# Editing an antibody Fv against a SnoaL-like domain-containing protein

Target, from an unclassified Phenylobacterium: MSTATLQVPSAQAAMKAAFDRYHVGWETRDAARIASLHSIDSVFLLHDGSPAVVGRENIRRHVEGLFETYPGLAFEPAHRTLFGDGRWVFDYTMVLGSADKKARVKMVDVVDVNAAGEVTRKEVFLDPAEAQAALAGAGLA

Starting Fv, numbered sequentially along each chain: VH: QVQLQQSGAELARPGASVKLSCKASGYTSSFDSVQWLKQRPGQGLEWIGAIYSFFSTTKFTQKFKDKATLTADKSSTTAYMQLSSLASEDSAVYYCARRDGGLSSIAYWGQGTTLTVSS VL: QAVVTQESALTTSPGETVTLTCRSSTGAVTDDHRANWVQEKPDHLFTGLIGGTSNRTPGVPARFSGSLIGDKAALIITGAQTEDEAIYFCALRYNLIWVFGGGTKLTVL

The predicted pose of the binder on its target:
């Protein structure tokens, strides 16, 4: 069997490619790049009681605000990412704060992706009480 | 149109605390913080600090770090500033304002709350 | 500790172009200072005009523009109108903390 039969990637392989492409902007702190990989009516929802951020332009503004506000914002993968058909689930730790006072918050993203490889919905799940305690311990709350 | 409505005037004694409120109407998801400012009579504006929708994190000018506490009630779109250990120098008009995200603009302002601290 | 300095007062006439400036005690004002211009009209009516040096807030008249001129931030009012009589504050950002100038009283005669 030739490798030509592998030219059409599995749904999981296509989803991994979309995942990797999407996260370049987060690693380089490029809000415009991140937003360009959301659909025009995309929804971003943080499950801490915040209202949803709806629309590509609103998501760009929101992410710009995050990077401007939190220069030390970083993400540490748990290396347990699941790649499905039209969806990924990403387990990681968000890190905020200074070298001496870091808040570490466990998070899980459930992300829907359309056929064009755009994020149509990103939901971020966490325990709000644990997050508040971590932020308070780092002097951020 | 975004409008910010602040709580009414306060009269307090030295050593007391006061909690000021700032309620937004016409809010859109593009607003990501509430800024708080102080203006003493005949003086300019001082930026106190901000509370952000992202985990209700806060930032303060050093002068106000131990004076002010910022909170928000996301379900009612109201932000609060508590001022503690009040002294005469805390007598001022206090404003809330909201940024319009990616513009880095302090765009929308409340009408102000007058605080008088007298012995 | 940084000090932001503005002209205390300026006078102009309807139709004239007037420039307000904003100086930092730390050196030249750059785009990283994210210069903001805020208008205060009578009865404590505050409106943000410009953010990030030159970005006009939606709804603000086009006669208001912002830029860097030399070592300063500038607010330029092209074709001043009588309703532009107000106090104008500049704010500069230092390490994520905002510092306001003393404000410029603009009189339009």

Every structure here is predicted, and every binding outcome is inferred from those predictions rather than measured.

## Light-chain R93K

Here light-chain R93K is examined, and predicted binding is diminished by it. Arg93, in CDR-L3, lies against target Glu68 and forms a salt bridge with it. With lysine, the complex cannot be modelled reliably. Both side chains are positive, so arginine's reach and broad guanidinium group may matter beyond charge. The starting design remains the running best.

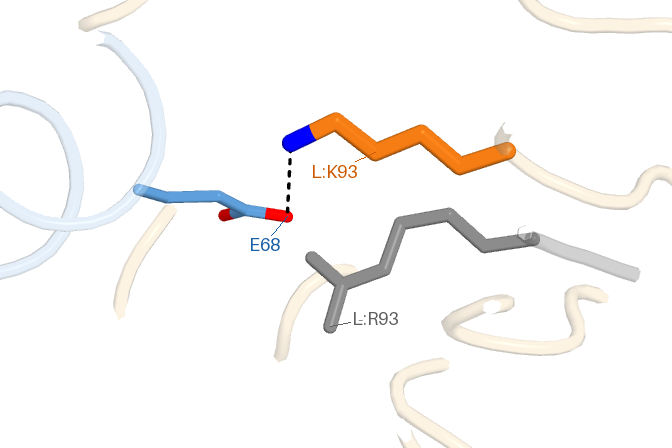
Light-chain R93K beside target Glu68, with the old side chain gray, the new one orange and target residues blue. Each close-up shows one of several predicted models, with close polar atoms joined by dashes; the text goes by what most predictions agree on, which may be fewer bonds.

## Heavy-chain T58Y

The heavy-chain T58Y variant should bind about as well as the running best. In CDR-H2, Thr58 makes a backbone-to-backbone hydrogen bond with target Leu140. Tyrosine preserves it, rests on target Ala141 and hydrogen-bonds to that residue's backbone. Contacts with a chain terminus, often flexible, may be worth little. Thr58 stays.

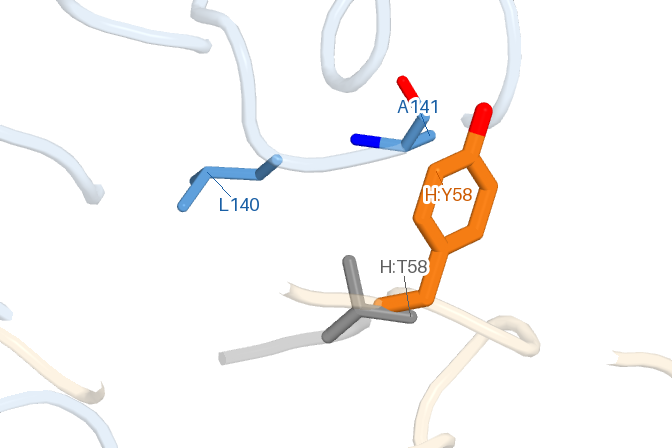
Heavy-chain T58Y with target Leu140 and Ala141.

## Heavy-chain G102R

With heavy-chain G102R, the binder may well bind much as before, according to the prediction. Gly102 in CDR-H3 only grazes target Arg61 and Glu64. Arginine forms salt bridges with target Glu57 and Glu64 but also approaches target Arg60 and Arg61, so attraction and repulsion plausibly cancel. The edit is not kept.

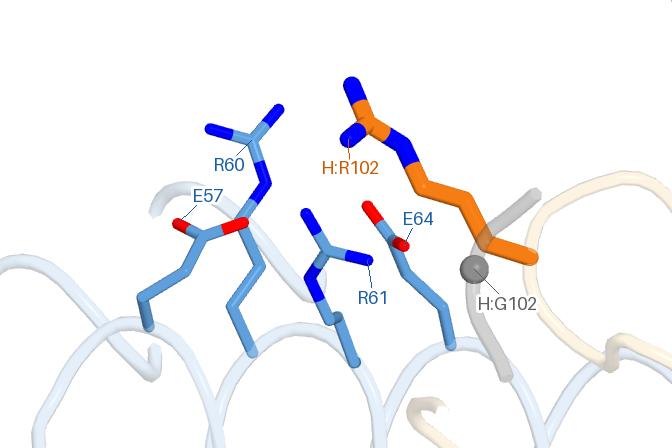
Heavy-chain G102R with target Glu57, Arg60, Arg61 and Glu64.

## Heavy-chain F54I and light-chain R93Q

With heavy-chain F54I and light-chain R93Q, the modelled binder appears to bind far less tightly. Phe54 of CDR-H2 sits among target Leu46, Leu66, Tyr70 and Met94, while light-chain Arg93 pairs with target Glu68. The variant yields no trustworthy complex. Losing either the ring or the charge could be responsible, and both edits are discarded.

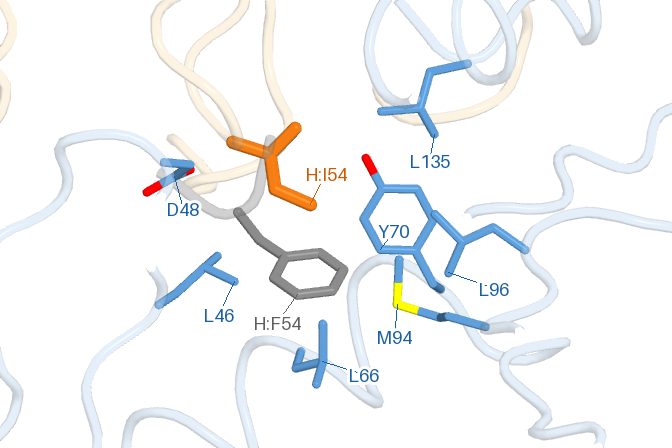
Heavy-chain F54I with target residues including Leu46, Leu66, Tyr70 and Met94.

## Heavy-chain S53H

Heavy-chain S53H against the running best, in predicted binding: roughly a tie. Ser53 in CDR-H2 brushes target Asp48 and Ser50. Histidine leans on Ser50 and hydrogen-bonds to it, but such a bond may merely replace one to water. Ser53 stays.

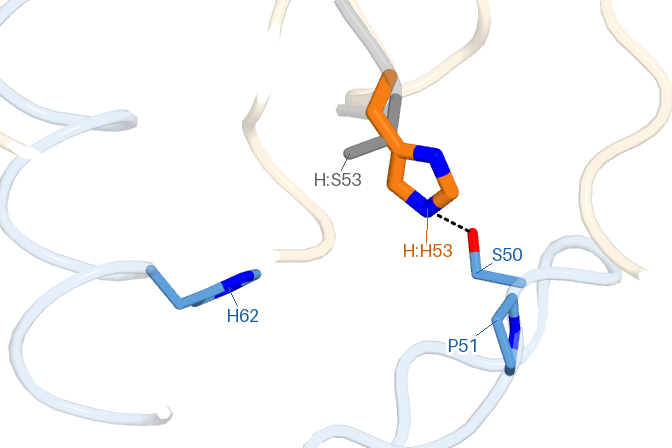
Heavy-chain S53H with target Ser50, Pro51 and His62.

## Heavy-chain D32N and R99F

Here heavy-chain D32N and R99F are examined together, and they enhance predicted binding. Asp32 in CDR-H1 skims target Gly65, and Arg99 in CDR-H3 forms a salt bridge with target Glu68. Neither replacement contacts the target consistently.

Elsewhere in the heavy chain, Phe55 gains target Tyr70 and Leu103 gains target Gly65. Thr57 leaves target Leu135 and bonds to the backbone of target Leu140, which Thr58 releases. The benefit may be indirect and cannot be assigned to either edit. This design becomes the running best.

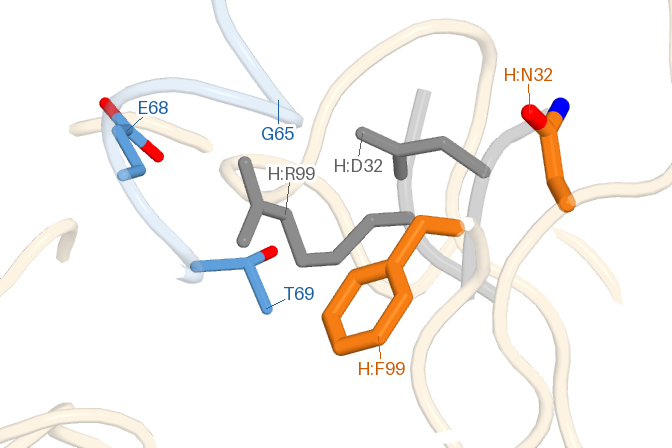
Heavy-chain D32N and R99F with target Gly65, Glu68 and Thr69.

## Heavy-chain T58A

The heavy-chain T58A variant is expected to bind less tightly than the running best. Thr58 now has only marginal contact with target Leu140 and Ala141, and alanine has none that persists. Neighboring Thr57 also loses its packing on target Tyr70 and its bond to Leu140. Since tyrosine is tolerated earlier, a side chain larger than methyl may help position the loop. Thr58 is retained.

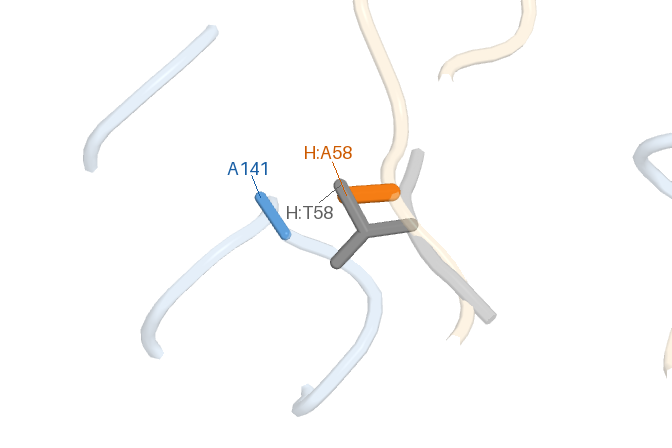
Heavy-chain T58A with target Ala141.

## Heavy-chain Y52W and light-chain L96V

With heavy-chain Y52W and light-chain L96V, the binder is predicted to bind far less avidly. Tyr52 in CDR-H2 and Leu96 in CDR-L3 both press on target Thr69, and no dependable pose emerges once they are replaced. Enlarging one and shortening the other may spoil the fit around that helix residue. Neither edit is kept.

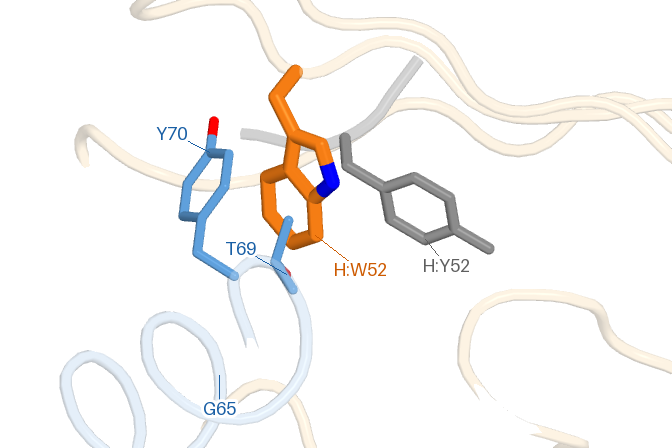
Heavy-chain Y52W with target Gly65, Thr69 and Tyr70.

## Heavy-chain F54W and L103R

With heavy-chain F54W and L103R, the modelled binder appears to bind less tightly. Phe54 contacts target Leu66 and Tyr70, whereas tryptophan keeps Leu66 but trades Tyr70 for packing and a hydrogen bond with target His62. Leu103 in CDR-H3 covers target Gly65 and Glu68, whereas arginine gives these up and nears the like charge of target Arg61. Heavy-chain Phe55 and Thr57 also lose their packing on Tyr70. A displaced ring, repulsion or both could explain the decline, and the running best stands.

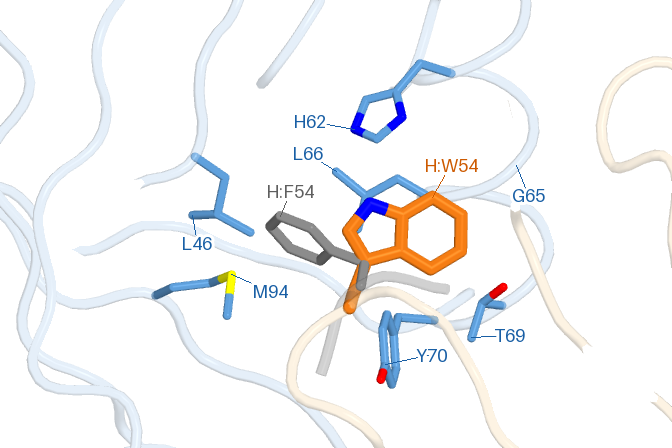
Heavy-chain F54W with target residues including His62, Leu66 and Tyr70.

## Heavy-chain F31W and F55R

Heavy-chain F31W with F55R against the running best, in predicted binding: a large advantage to the running best. Phe31 in CDR-H1 just reaches target Pro51, while Phe55 in CDR-H2 nestles among target Tyr70, Met94, Leu96, Leu126 and Leu135. The variant cannot be placed with confidence. Putting a charge in such nonpolar surroundings is probably costly, though the tryptophan may contribute. Both edits are dropped.

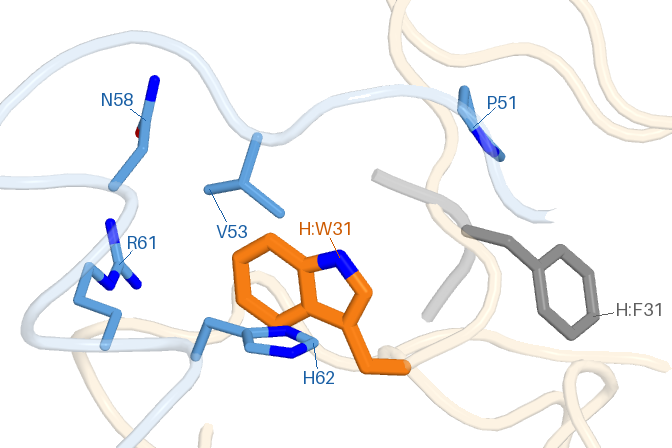
Heavy-chain F31W, laid onto the earlier design's pose, with target Pro51, Val53, Asn58, Arg61 and His62.

## Heavy-chain F31Y and G102D

Here heavy-chain F31Y and G102D are examined, and they greatly diminish predicted binding. Phe31 and Gly102 only graze target Pro51 and Arg61, respectively, and the variant has no reliable pose, so the contacts do not explain the loss. Neither edit is carried forward.

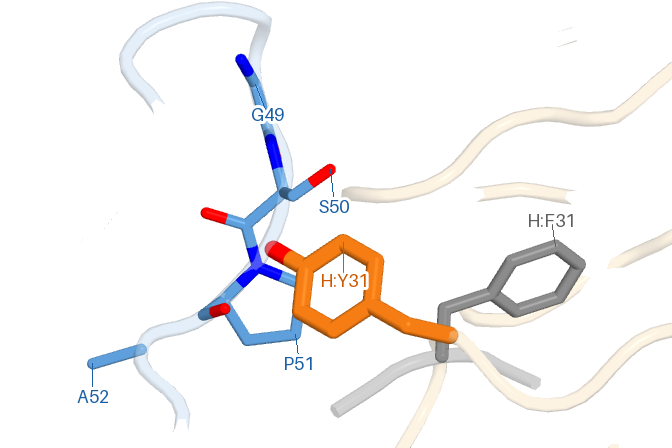
Heavy-chain F31Y, laid onto the earlier design's pose, with target Gly49, Ser50, Pro51 and Ala52.

## Heavy-chain T57I

The heavy-chain T57I variant should bind more tightly than the running best. Thr57 in CDR-H2 hydrogen-bonds to target Tyr70 and the backbone of target Leu140. Isoleucine gives up these bonds and packs against target Leu135, suggesting that this nonpolar edge prefers hydrocarbon to a hydroxyl.

The binder also resettles. Heavy-chain Lys59 bonds to the backbone of target Gly139, and heavy-chain Phe99 and Ser104 engage target Glu68, although light-chain Arg93 loses its salt bridge there. This design is the new running best.

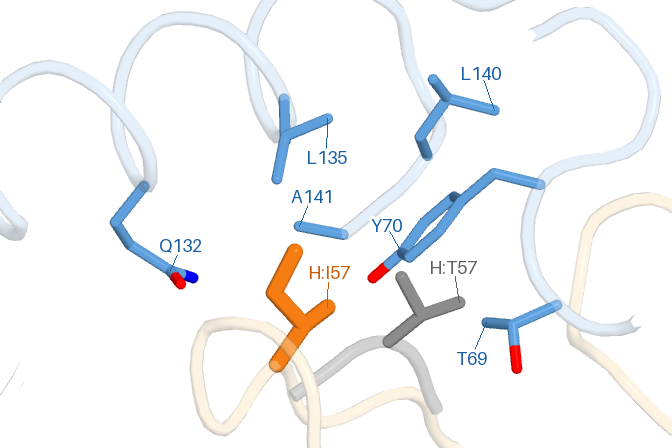
Heavy-chain T57I with target residues including Tyr70, Leu135 and Leu140.

## Heavy-chain S29T and G101P

With heavy-chain S29T and G101P, the prediction is that the binder may well bind far more avidly. Position 29 in CDR-H1 has no lasting target contact before or after. In CDR-H3, Gly101 skims target Glu64, Gly65 and Glu68, while proline sits against Gly65, where the lack of a side chain leaves the helix approachable.

Heavy-chain Asn32 gains a hydrogen bond to target Thr69, and Phe54 and Phe55 gain target Leu96 and Leu46, respectively. Heavy-chain framework Lys74 loses its salt bridge to target Asp48. Proline may stiffen the loop favorably, but neither edit is tested alone. Both join the running best.

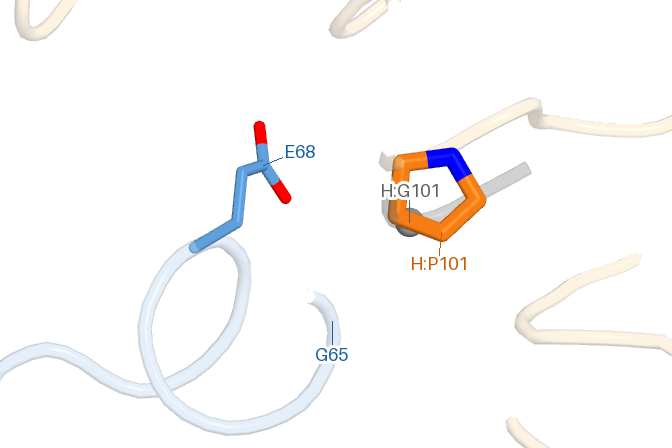
Heavy-chain G101P with target Gly65 and Glu68.

## Heavy-chain F54H

With heavy-chain F54H, the modelled binder appears to bind less tightly. Phe54 now packs against target Leu46, Leu66, Tyr70, Met94 and Leu96. As the pose shifts, histidine keeps Leu66 and Tyr70 and adds target Thr69, but loses the strand residues Leu46, Met94 and Leu96. A smaller, more polar ring probably suits this hydrophobic patch less well. Phe54 stays.

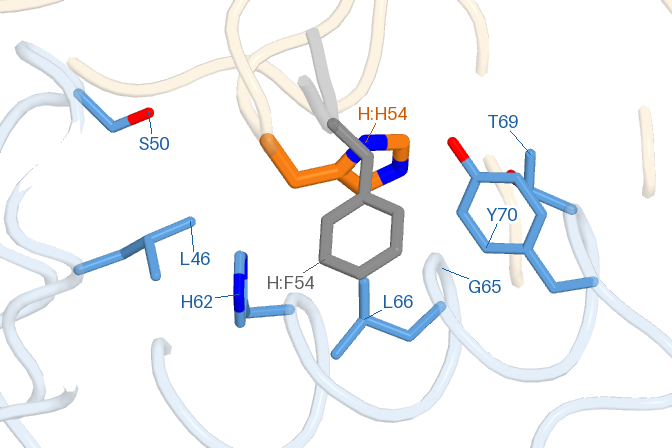
Heavy-chain F54H with target residues including Leu46, Leu66, Thr69 and Tyr70.

## Heavy-chain F55W and I57F

Heavy-chain F55W with I57F against the running best, in predicted binding: the running best leads by a wide margin. Trp55 keeps most of Phe55's contacts, including target Met94, Met107 and Leu126, and adds target Leu96. Phe57 keeps Ile57's contact with target Leu140 but exchanges target Tyr70 for Ala141. Meanwhile, heavy-chain Phe54 loses target Leu46, Met94 and Leu96, so the added bulk may crowd it out. Both edits are rejected.

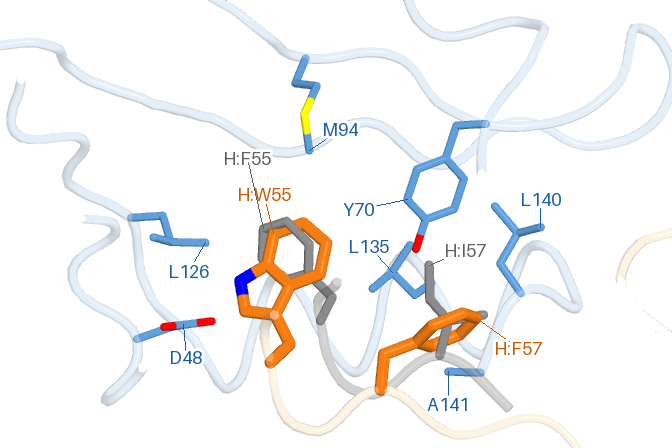
Heavy-chain F55W and I57F with target residues including Tyr70, Met94, Leu126 and Leu140.

## What the target asks of a binder

The best design overall carries heavy-chain S29T, D32N, T57I, R99F and G101P. Its interface is modelled with confidence, and its predicted binding far exceeds that of the start.

Final sequence: VH: QVQLQQSGAELARPGASVKLSCKASGYTTSFNSVQWLKQRPGQGLEWIGAIYSFFSITKFTQKFKDKATLTADKSSTTAYMQLSSLASEDSAVYYCARFDPGLSSIAYWGQGTTLTVSS VL: QAVVTQESALTTSPGETVTLTCRSSTGAVTDDHRANWVQEKPDHLFTGLIGGTSNRTPGVPARFSGSLIGDKAALIITGAQTEDEAIYFCALRYNLIWVFGGGTKLTVL

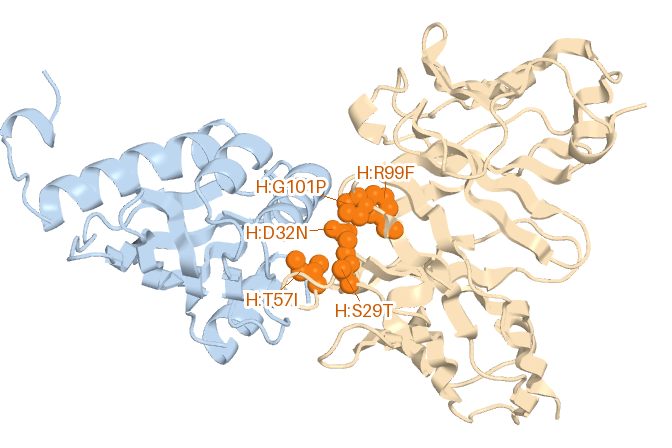
The whole final complex, with the target pale blue, the binder pale orange and side chains that differ from the start as orange spheres.

The predictions favor phenylalanines at heavy-chain 54 and 55, against the hydrophobic surface of target Leu46, Leu66, Tyr70, Met94, Leu96, Met107, Leu126 and Leu135. Beside them, they favor isoleucine at heavy-chain 57, which ends up against target Tyr70 and Leu140.

Along the target helix, the favored design places heavy-chain Pro101 on Gly65, and heavy-chain Tyr52 and Asn32 on Thr69. Target Glu68 forms salt bridges with light-chain Arg34 and Arg93 and also meets heavy-chain Phe99 and Ser104.

The predictions disfavor lysine at light-chain 93, histidine at heavy-chain 54 and alanine at heavy-chain 58. Paired edits also caution against extra bulk or charge at the hydrophobic surface, and against a positive side chain near target Arg61. Additional polar contacts at the rim bring no clear predicted gain.